A histidine in a loop marks one end of the binding site on small ribosomal subunit protein bS20 from an Acidobacteriota bacterium. The site continues across helices rich in arginine. A 93-residue minibinder was varied against this target, and each mutant was compared with the baseline, the best design up to that point. Every structure and binding outcome here was computed, and none was measured.

Target sequence: MPNVKSAEKRMRQNVRRRSNNRRRRSEMRTEIKRFRQLLSDKKVDDARDVLKGVYSVIDRTAQHGVIHSNTAARYKSRLAKHLNESAS

Starting binder: SEERRRWLEEMRRFYQEQARRLYAEAARELKRRVPRPTEAQIEAALARVQRELAAILEAELARQGRPSSALDDFYYEAKDDSPLFEFVRAVRQ

Backbone model:
């Protein structure tokens, strides 16, 4: 019955991994939401100041396999676009 | 806020249904044509499906009478890459 024990350990690890991924995704979304709120409040300079930190969180989220690298590149490009549109 | 959260959940379910369908179809078509695709072929297939999904999402927003800017709300708050990762796994085996 060693295969049953190994399958049970793998299942517990999968539950922990999914929980961590949800947490990492939520943290990324919180930072993106902060940036978007600053733009919505017309605080363009504040939004510009935090953007590099938002990129860092997006990149780390992709590094952990929570989002695909193409998704991360897309998110960063769209956030920069939103900033530029608000600056005009 | 409860209406916004419900809308995001509905959009998430709609996206997952369309993404599962399109990625599964793309995986079958790619593997039929190229049993062991290169990374460039995989990325090209991904890009094609992503363009199609974007068009489907924009059409659904238009049907709901919502501006296309609402798509960003979905992308950042609800979109899940699980169907994309399943596609990559399926075509690499």
């Amino acid at each position: 019955m060693p295969n049953v024990k190994s399958a049970e350990k793998r299942m517990r690890q999968n539950v922990r991994r999914r929980s961590n991924n949800r947490r990492r995704r939520s943290e990324m979304r919180t930072e993106i939401k902060r940036f978007r709120q600053l733009l919505s409040d017309k605080k363009v300079d504040d939004a510009r100041d935090v953007l590099k930190g938002v990129y860092s969180v997006i990149d780390r989220t992709a590094q952990h396999g929570v989002i695909h690298s193409n998704t991360a590149a897309r998110y960063k490009s769209r956030l920069a676009k939103h900033l530029n549109e608000s600056a005009s | 806020s409860e209406e916004r959260r419900r809308w995001l959940e509905e959009m998430r379910r709609f996206y997952q249904e369309q993404a599962r369908r399109l990625y599964a179809e793309a995986a079958r078509e790619l593997k039929r044509r190229v049993p062991r695709p290169t990374e460039a072929q995989i990325e090209a297939a991904l890009a094609r499906v992503q363009r199609e999904l974007a068009a489907i999402l924009e059409a659904e927003l238009a049907r709901q009478g919502r501006p296309s800017s609402a798509l960003d709300d979905f992308y950042y708050e609800a979109k899940d890459d699980s169907p994309l990762f399943e596609f990559v796994r399926a075509v690499r085996q």

## Mutant 1: D81L

In a binder loop, D81 lay against target I67 and T71 and hydrogen-bonded to T71 and the H68 backbone. After D81L, predicted binding was greatly reduced. The mutant could not be placed reliably on the target, probably because a leucine side chain cannot accept those hydrogen bonds.

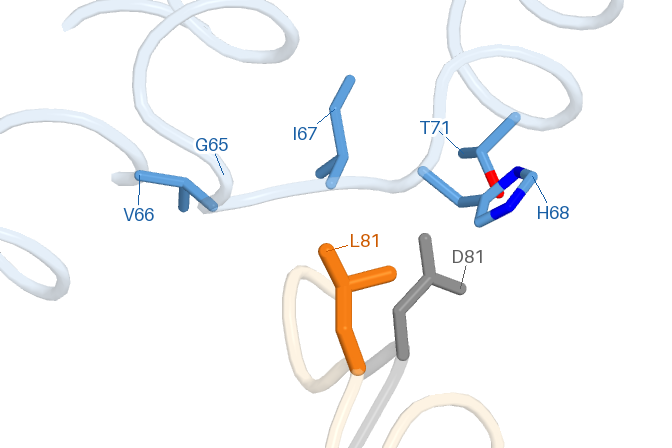
D81L is overlaid on the baseline pose near target I67, H68 and T71, with the old side chain gray, the new one orange and target residues blue. The close-ups each come from a single predicted structure, whose polar contacts are dashed; the text counts only contacts that most of the models share.

## Mutant 2: L46I and Q50D

On binder helix 2, L46 grazed target H68 and N70, while Q50 grazed N70 and R74. Together, L46I and Q50D were predicted to stabilize the complex, and this mutant became the baseline. I46 settled against H68, D50 only brushed R74, and binder Y75 gained packing with R74. Closer packing or an acid near arginine may have helped, but neither change was tested alone.

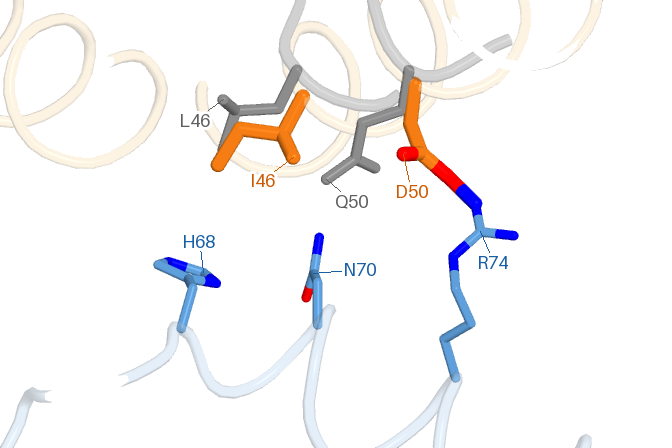
L46I and Q50D are shown with target H68, N70 and R74.

## Mutant 3: F85N

F85N replaced a ring on binder helix 4 that covered the target loop from G65 to H68. Predicted affinity fell sharply. No dependable binding arrangement emerged, suggesting that a small polar amide could not replace the broad nonpolar ring.

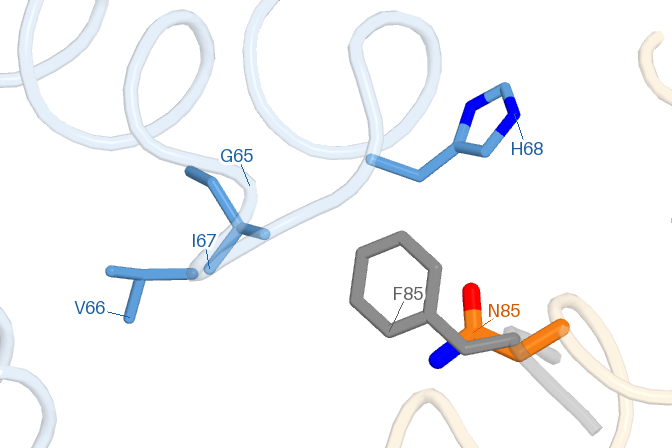
F85N is shown beside target G65 to H68.

## Mutant 4: D81I

D81I put a branched hydrocarbon where the binder's aspartate had hydrogen-bonded to target T71 and the H68 backbone. Modelled binding went down steeply. As with leucine, the binder's placement was uncertain, again pointing to a need for hydrogen-bond acceptors.

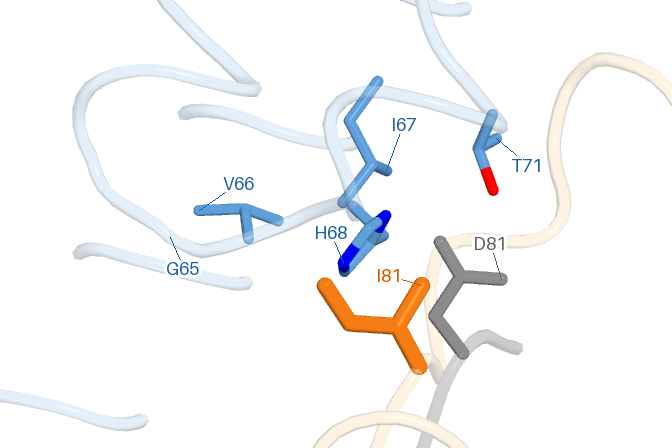
D81I is overlaid on the baseline pose near target H68 and T71.

## Mutant 5: D72Y

On binder helix 3, D72 formed a salt bridge with target R78 and a hydrogen bond with H82. Predicted binding after D72Y was about the same, and the baseline was kept. Y72 rested on R78 and binder Y75 on target Y75, while binder K79 lost a backbone hydrogen bond to target R29. The added packing may have offset the lost polar contacts.

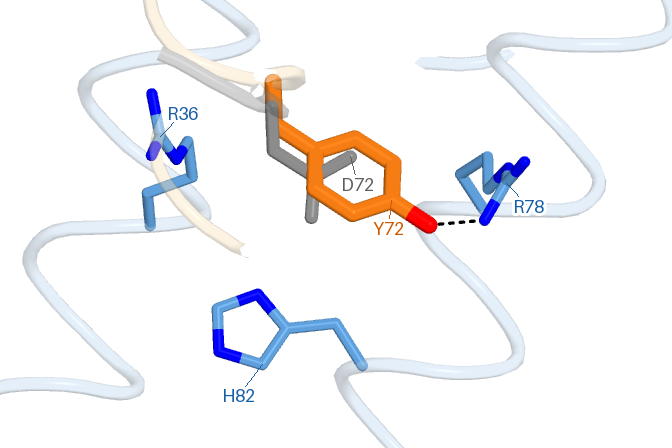
D72Y is shown with target R36, R78 and H82.

## Mutant 6: L84T

L84, on binder helix 4, leaned against target H68. The computed outcome of L84T was a more stable complex, and the change was carried forward. T84 touched the same histidine, so the contacts did not explain the gain.

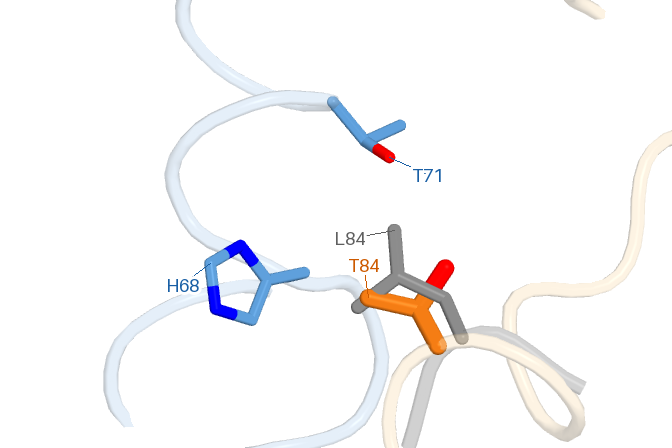
L84T is shown with target H68 and T71.

## Mutant 7: D73E and F85R

D73E lengthened the helix 3 acid paired with target R36, and F85R replaced the binder's ring on the target loop. Predicted affinity fell a long way. E73 scarcely reached R36, and R85 found no lasting contact. New salt bridges from binder D50 and E58 to target R74 and R78 apparently could not compensate. Either change could have caused the loss.

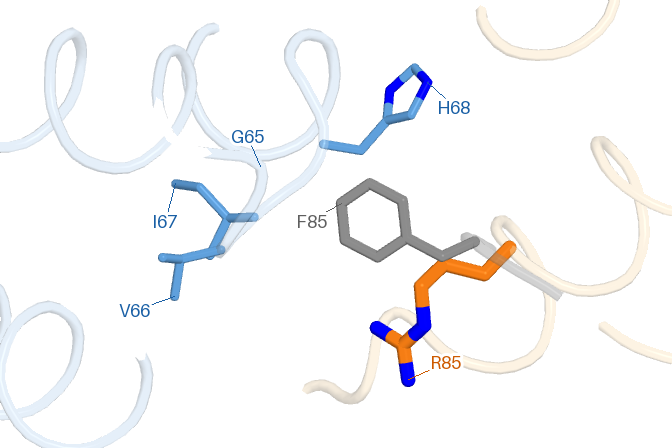
F85R is shown beside target G65 to H68.

## Mutant 8: E77R

E77, on binder helix 3, made a backbone hydrogen bond with target R29 and a salt bridge with R36. With E77R, predicted binding went down. R77 kept the backbone bond and lay against R29, but the salt bridge was gone. A positive charge was probably unwelcome beside two target arginines.

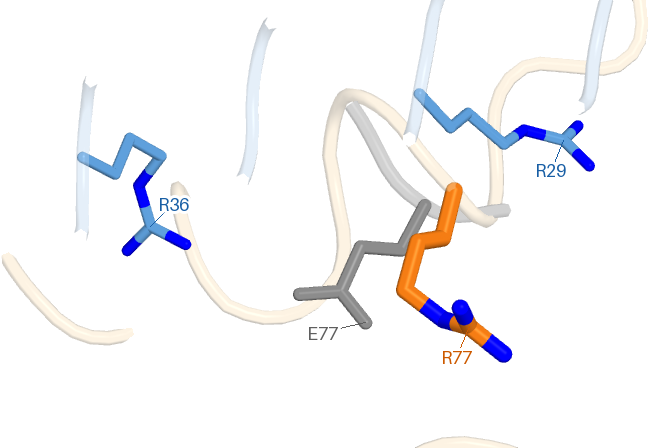
E77R is shown with target R29 and R36.

## Mutant 9: Y76I and A78D

On binder helix 3, Y76 nestled among target I32, R36, Y75 and L79 and made a backbone hydrogen bond with R29, which binder A78 only grazed. After Y76I and A78D, predicted binding was much weaker. The complex could not be modelled with confidence. Loss of the large ring was a plausible cause, although the effect of A78D could not be separated from it.

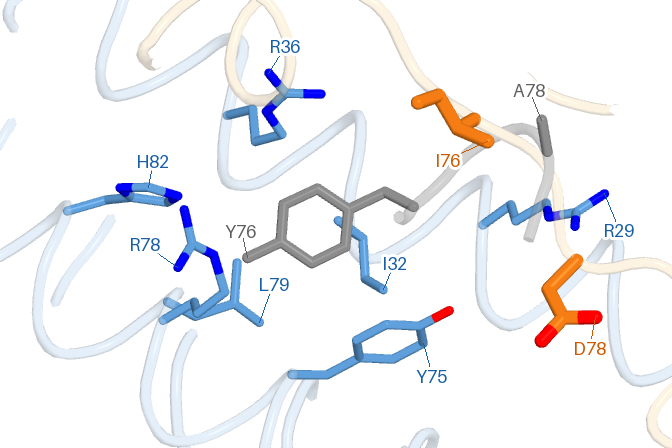
Y76I and A78D are overlaid on the baseline pose near target R29, I32, R36, Y75 and L79.

## Mutant 10: F85V

F85V put a small nonpolar side chain where the binder's ring had spanned four target loop residues. The change was predicted to destabilize the complex severely. V85 reached only I67, and binder E77 and K79 lost hydrogen bonds to target R29 and T71, respectively. Nonpolar character alone seemed insufficient.

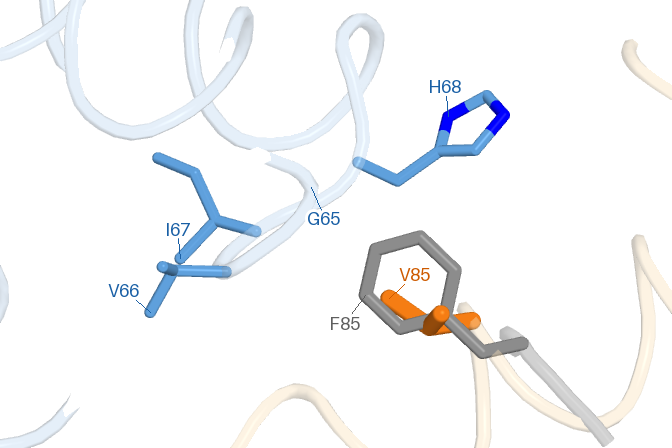
F85V is shown beside target G65 to H68.

## Mutant 11: I46M and F85M

I46M and F85M replaced the binder's isoleucine against target H68 and N70 and its phenylalanine against G65 to H68. Computed affinity dropped steeply. M46 lost N70, M85 lost V66, and several hydrogen bonds disappeared elsewhere. Flexible methionine may have been a poor substitute for a rigid ring, though I46M could also have contributed.

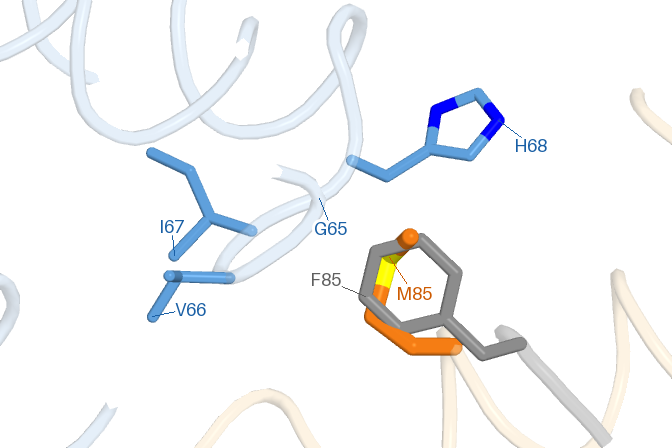
F85M is shown beside target G65 to H68.

## Mutant 12: A47E

A47, on binder helix 2, was just within reach of target N70. With A47E, predicted binding stayed about level, and the change was not kept. E47 also only skimmed N70, suggesting that the added charge found no partner at this edge of the interface.

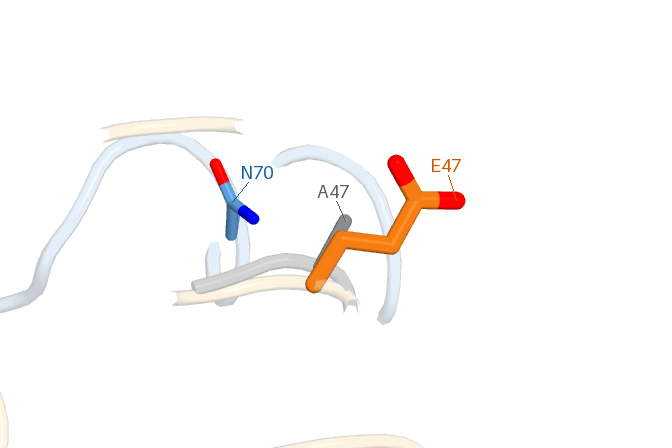
A47E is shown with target N70.

## Mutant 13: E43D and D72L

E43, on binder helix 2, brushed target S69 and N70, while binder D72 bonded to R78 and H82. After E43D and D72L, predicted binding was reduced. D43 remained peripheral, L72 merely rested on R78, and binder Y75 lost contact with target R74, although binder D50 gained a salt bridge there. Leucine may have compensated for the lost bonds less well than tyrosine had, but E43D could not be excluded as a cause.

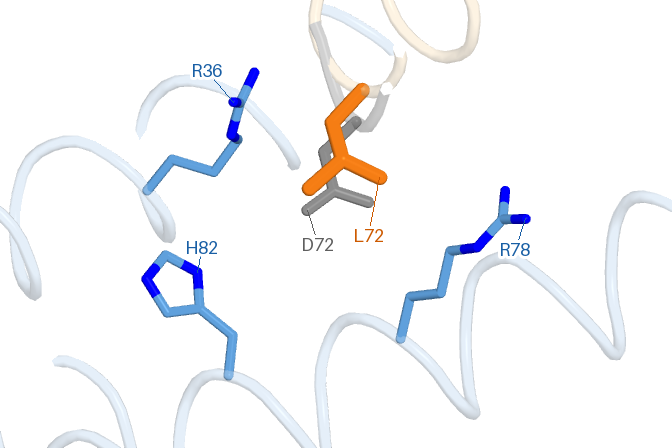
D72L is shown with target R36, R78 and H82.

## Mutant 14: I46S

Binder I46 sat against target H68 and N70. I46S left the predicted stability of the complex essentially unchanged, and isoleucine was retained. S46 hydrogen-bonded to N70, and binder D50 formed a salt bridge with target R74. These polar contacts may have balanced the lost packing.

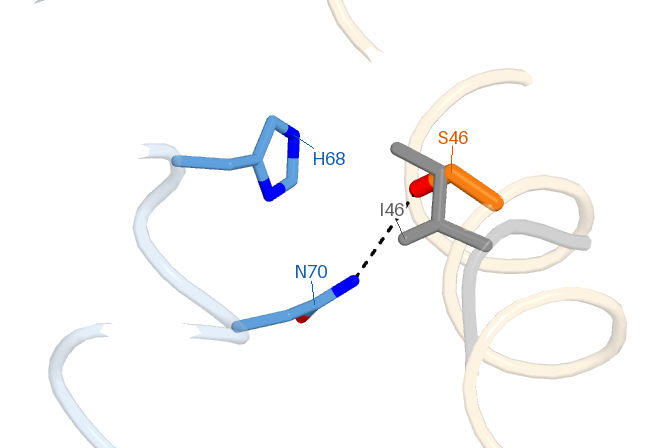
I46S is shown with target H68 and N70.

## Mutant 15: F85I

F85I exchanged the binder's ring over target G65 to H68 for a branched aliphatic side chain. Predicted affinity fell. Like valine, I85 reached only I67, and hydrogen bonds to target R29 and T71 were lost elsewhere. Its extra carbon may have softened the loss relative to valine without restoring the ring's coverage.

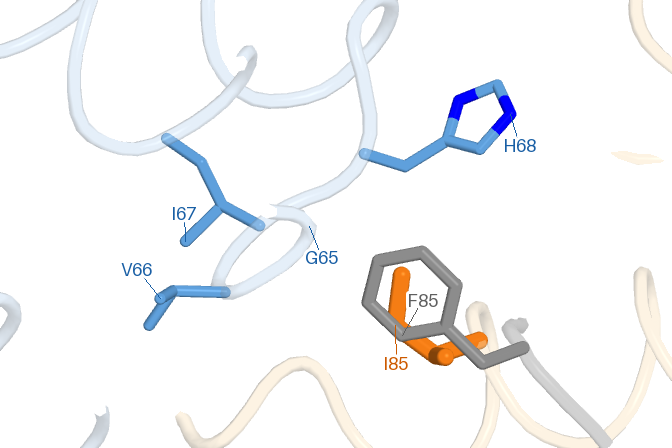
F85I is shown beside target G65 to H68.

## Mutant 16: K79E

In the binder loop, K79 hydrogen-bonded to target T71. With K79E, predicted binding went up greatly, and this mutant became the baseline. E79 made a salt bridge with target R74, a hydrogen bond with target Y75 and a backbone hydrogen bond with R29. Binder D50 also paired with R74, and the Y75 residues of the two chains packed together. Reversing the charge probably turned repulsion from nearby arginines into attraction.

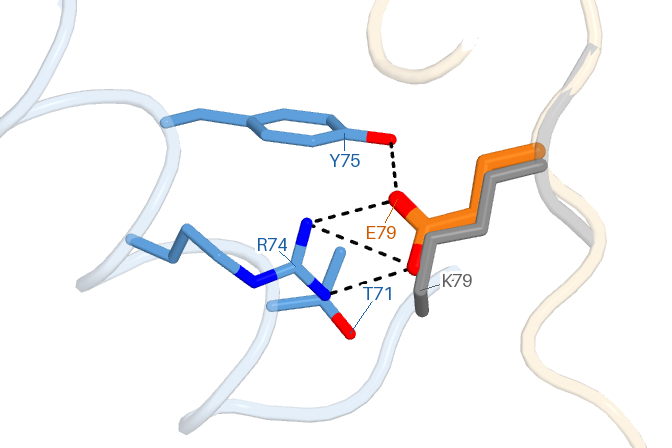
K79E is shown with target T71, R74 and Y75.

## Mutant 17: D81H

Binder D81 still lay against target I67 and hydrogen-bonded to T71 and the H68 backbone. After D81H, predicted binding was greatly reduced. H81 held no consistent contact, binder E77 lost its salt bridge to target R36, and binder E79 lost its backbone bond to R29. Although histidine can form hydrogen bonds, it probably lacked the shape and charge that suited aspartate to this spot.

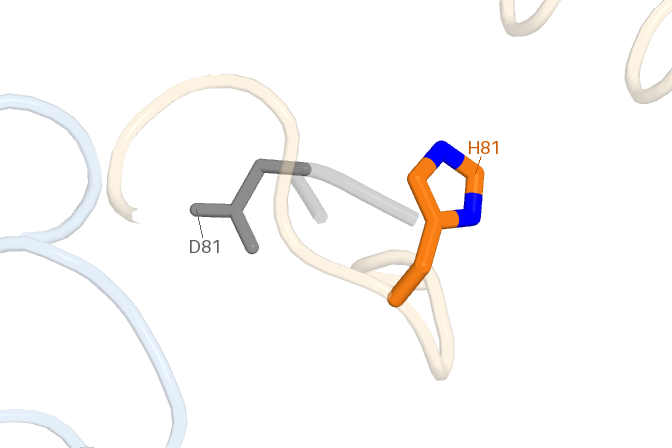
D81H is shown with the baseline binder overlaid on the new pose, where no target residue is near enough to draw.

## What the target wants

The best design was mutant 16, which carried L46I, Q50D, K79E and L84T. It was predicted to bind far better than the starting binder, and its interface was modelled with confidence.

Final binder: SEERRRWLEEMRRFYQEQARRLYAEAARELKRRVPRPTEAQIEAAIARVDRELAAILEAELARQGRPSSALDDFYYEAEDDSPTFEFVRAVRQ

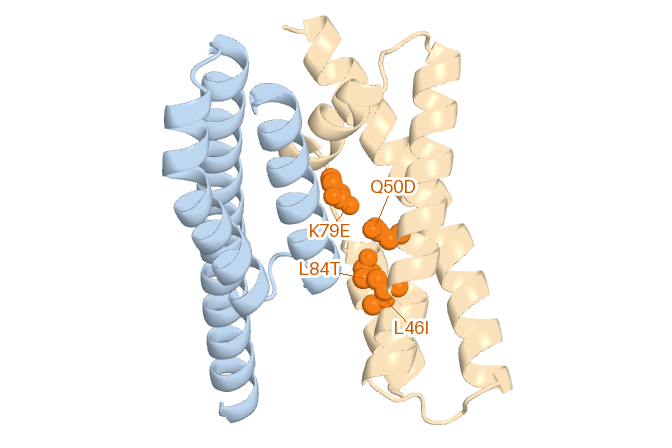
The final complex is shown with the target pale blue, the binder pale orange and side chains that differ from the start as orange spheres.

At the target loop around H68, the predictions favored a binder with aspartate at 81 to accept hydrogen bonds, phenylalanine at 85 to cover the surface, and threonine over leucine at 84. On the target helices, they favored keeping binder Y76 against I32, R36, Y75 and L79, although that evidence came from a double change.

Around these anchors, the predictions favored acids facing the target's arginines, most clearly binder E79 near R74 and E77 near R36, with D50, D72 and D73 supplying further salt bridges. Binder positions 46, 47 and 72 each tolerated a quite different side chain. The changes to avoid were positive charge at 77 or 79, a nonpolar or bulky replacement at 81, and loss of the aromatic ring at 85.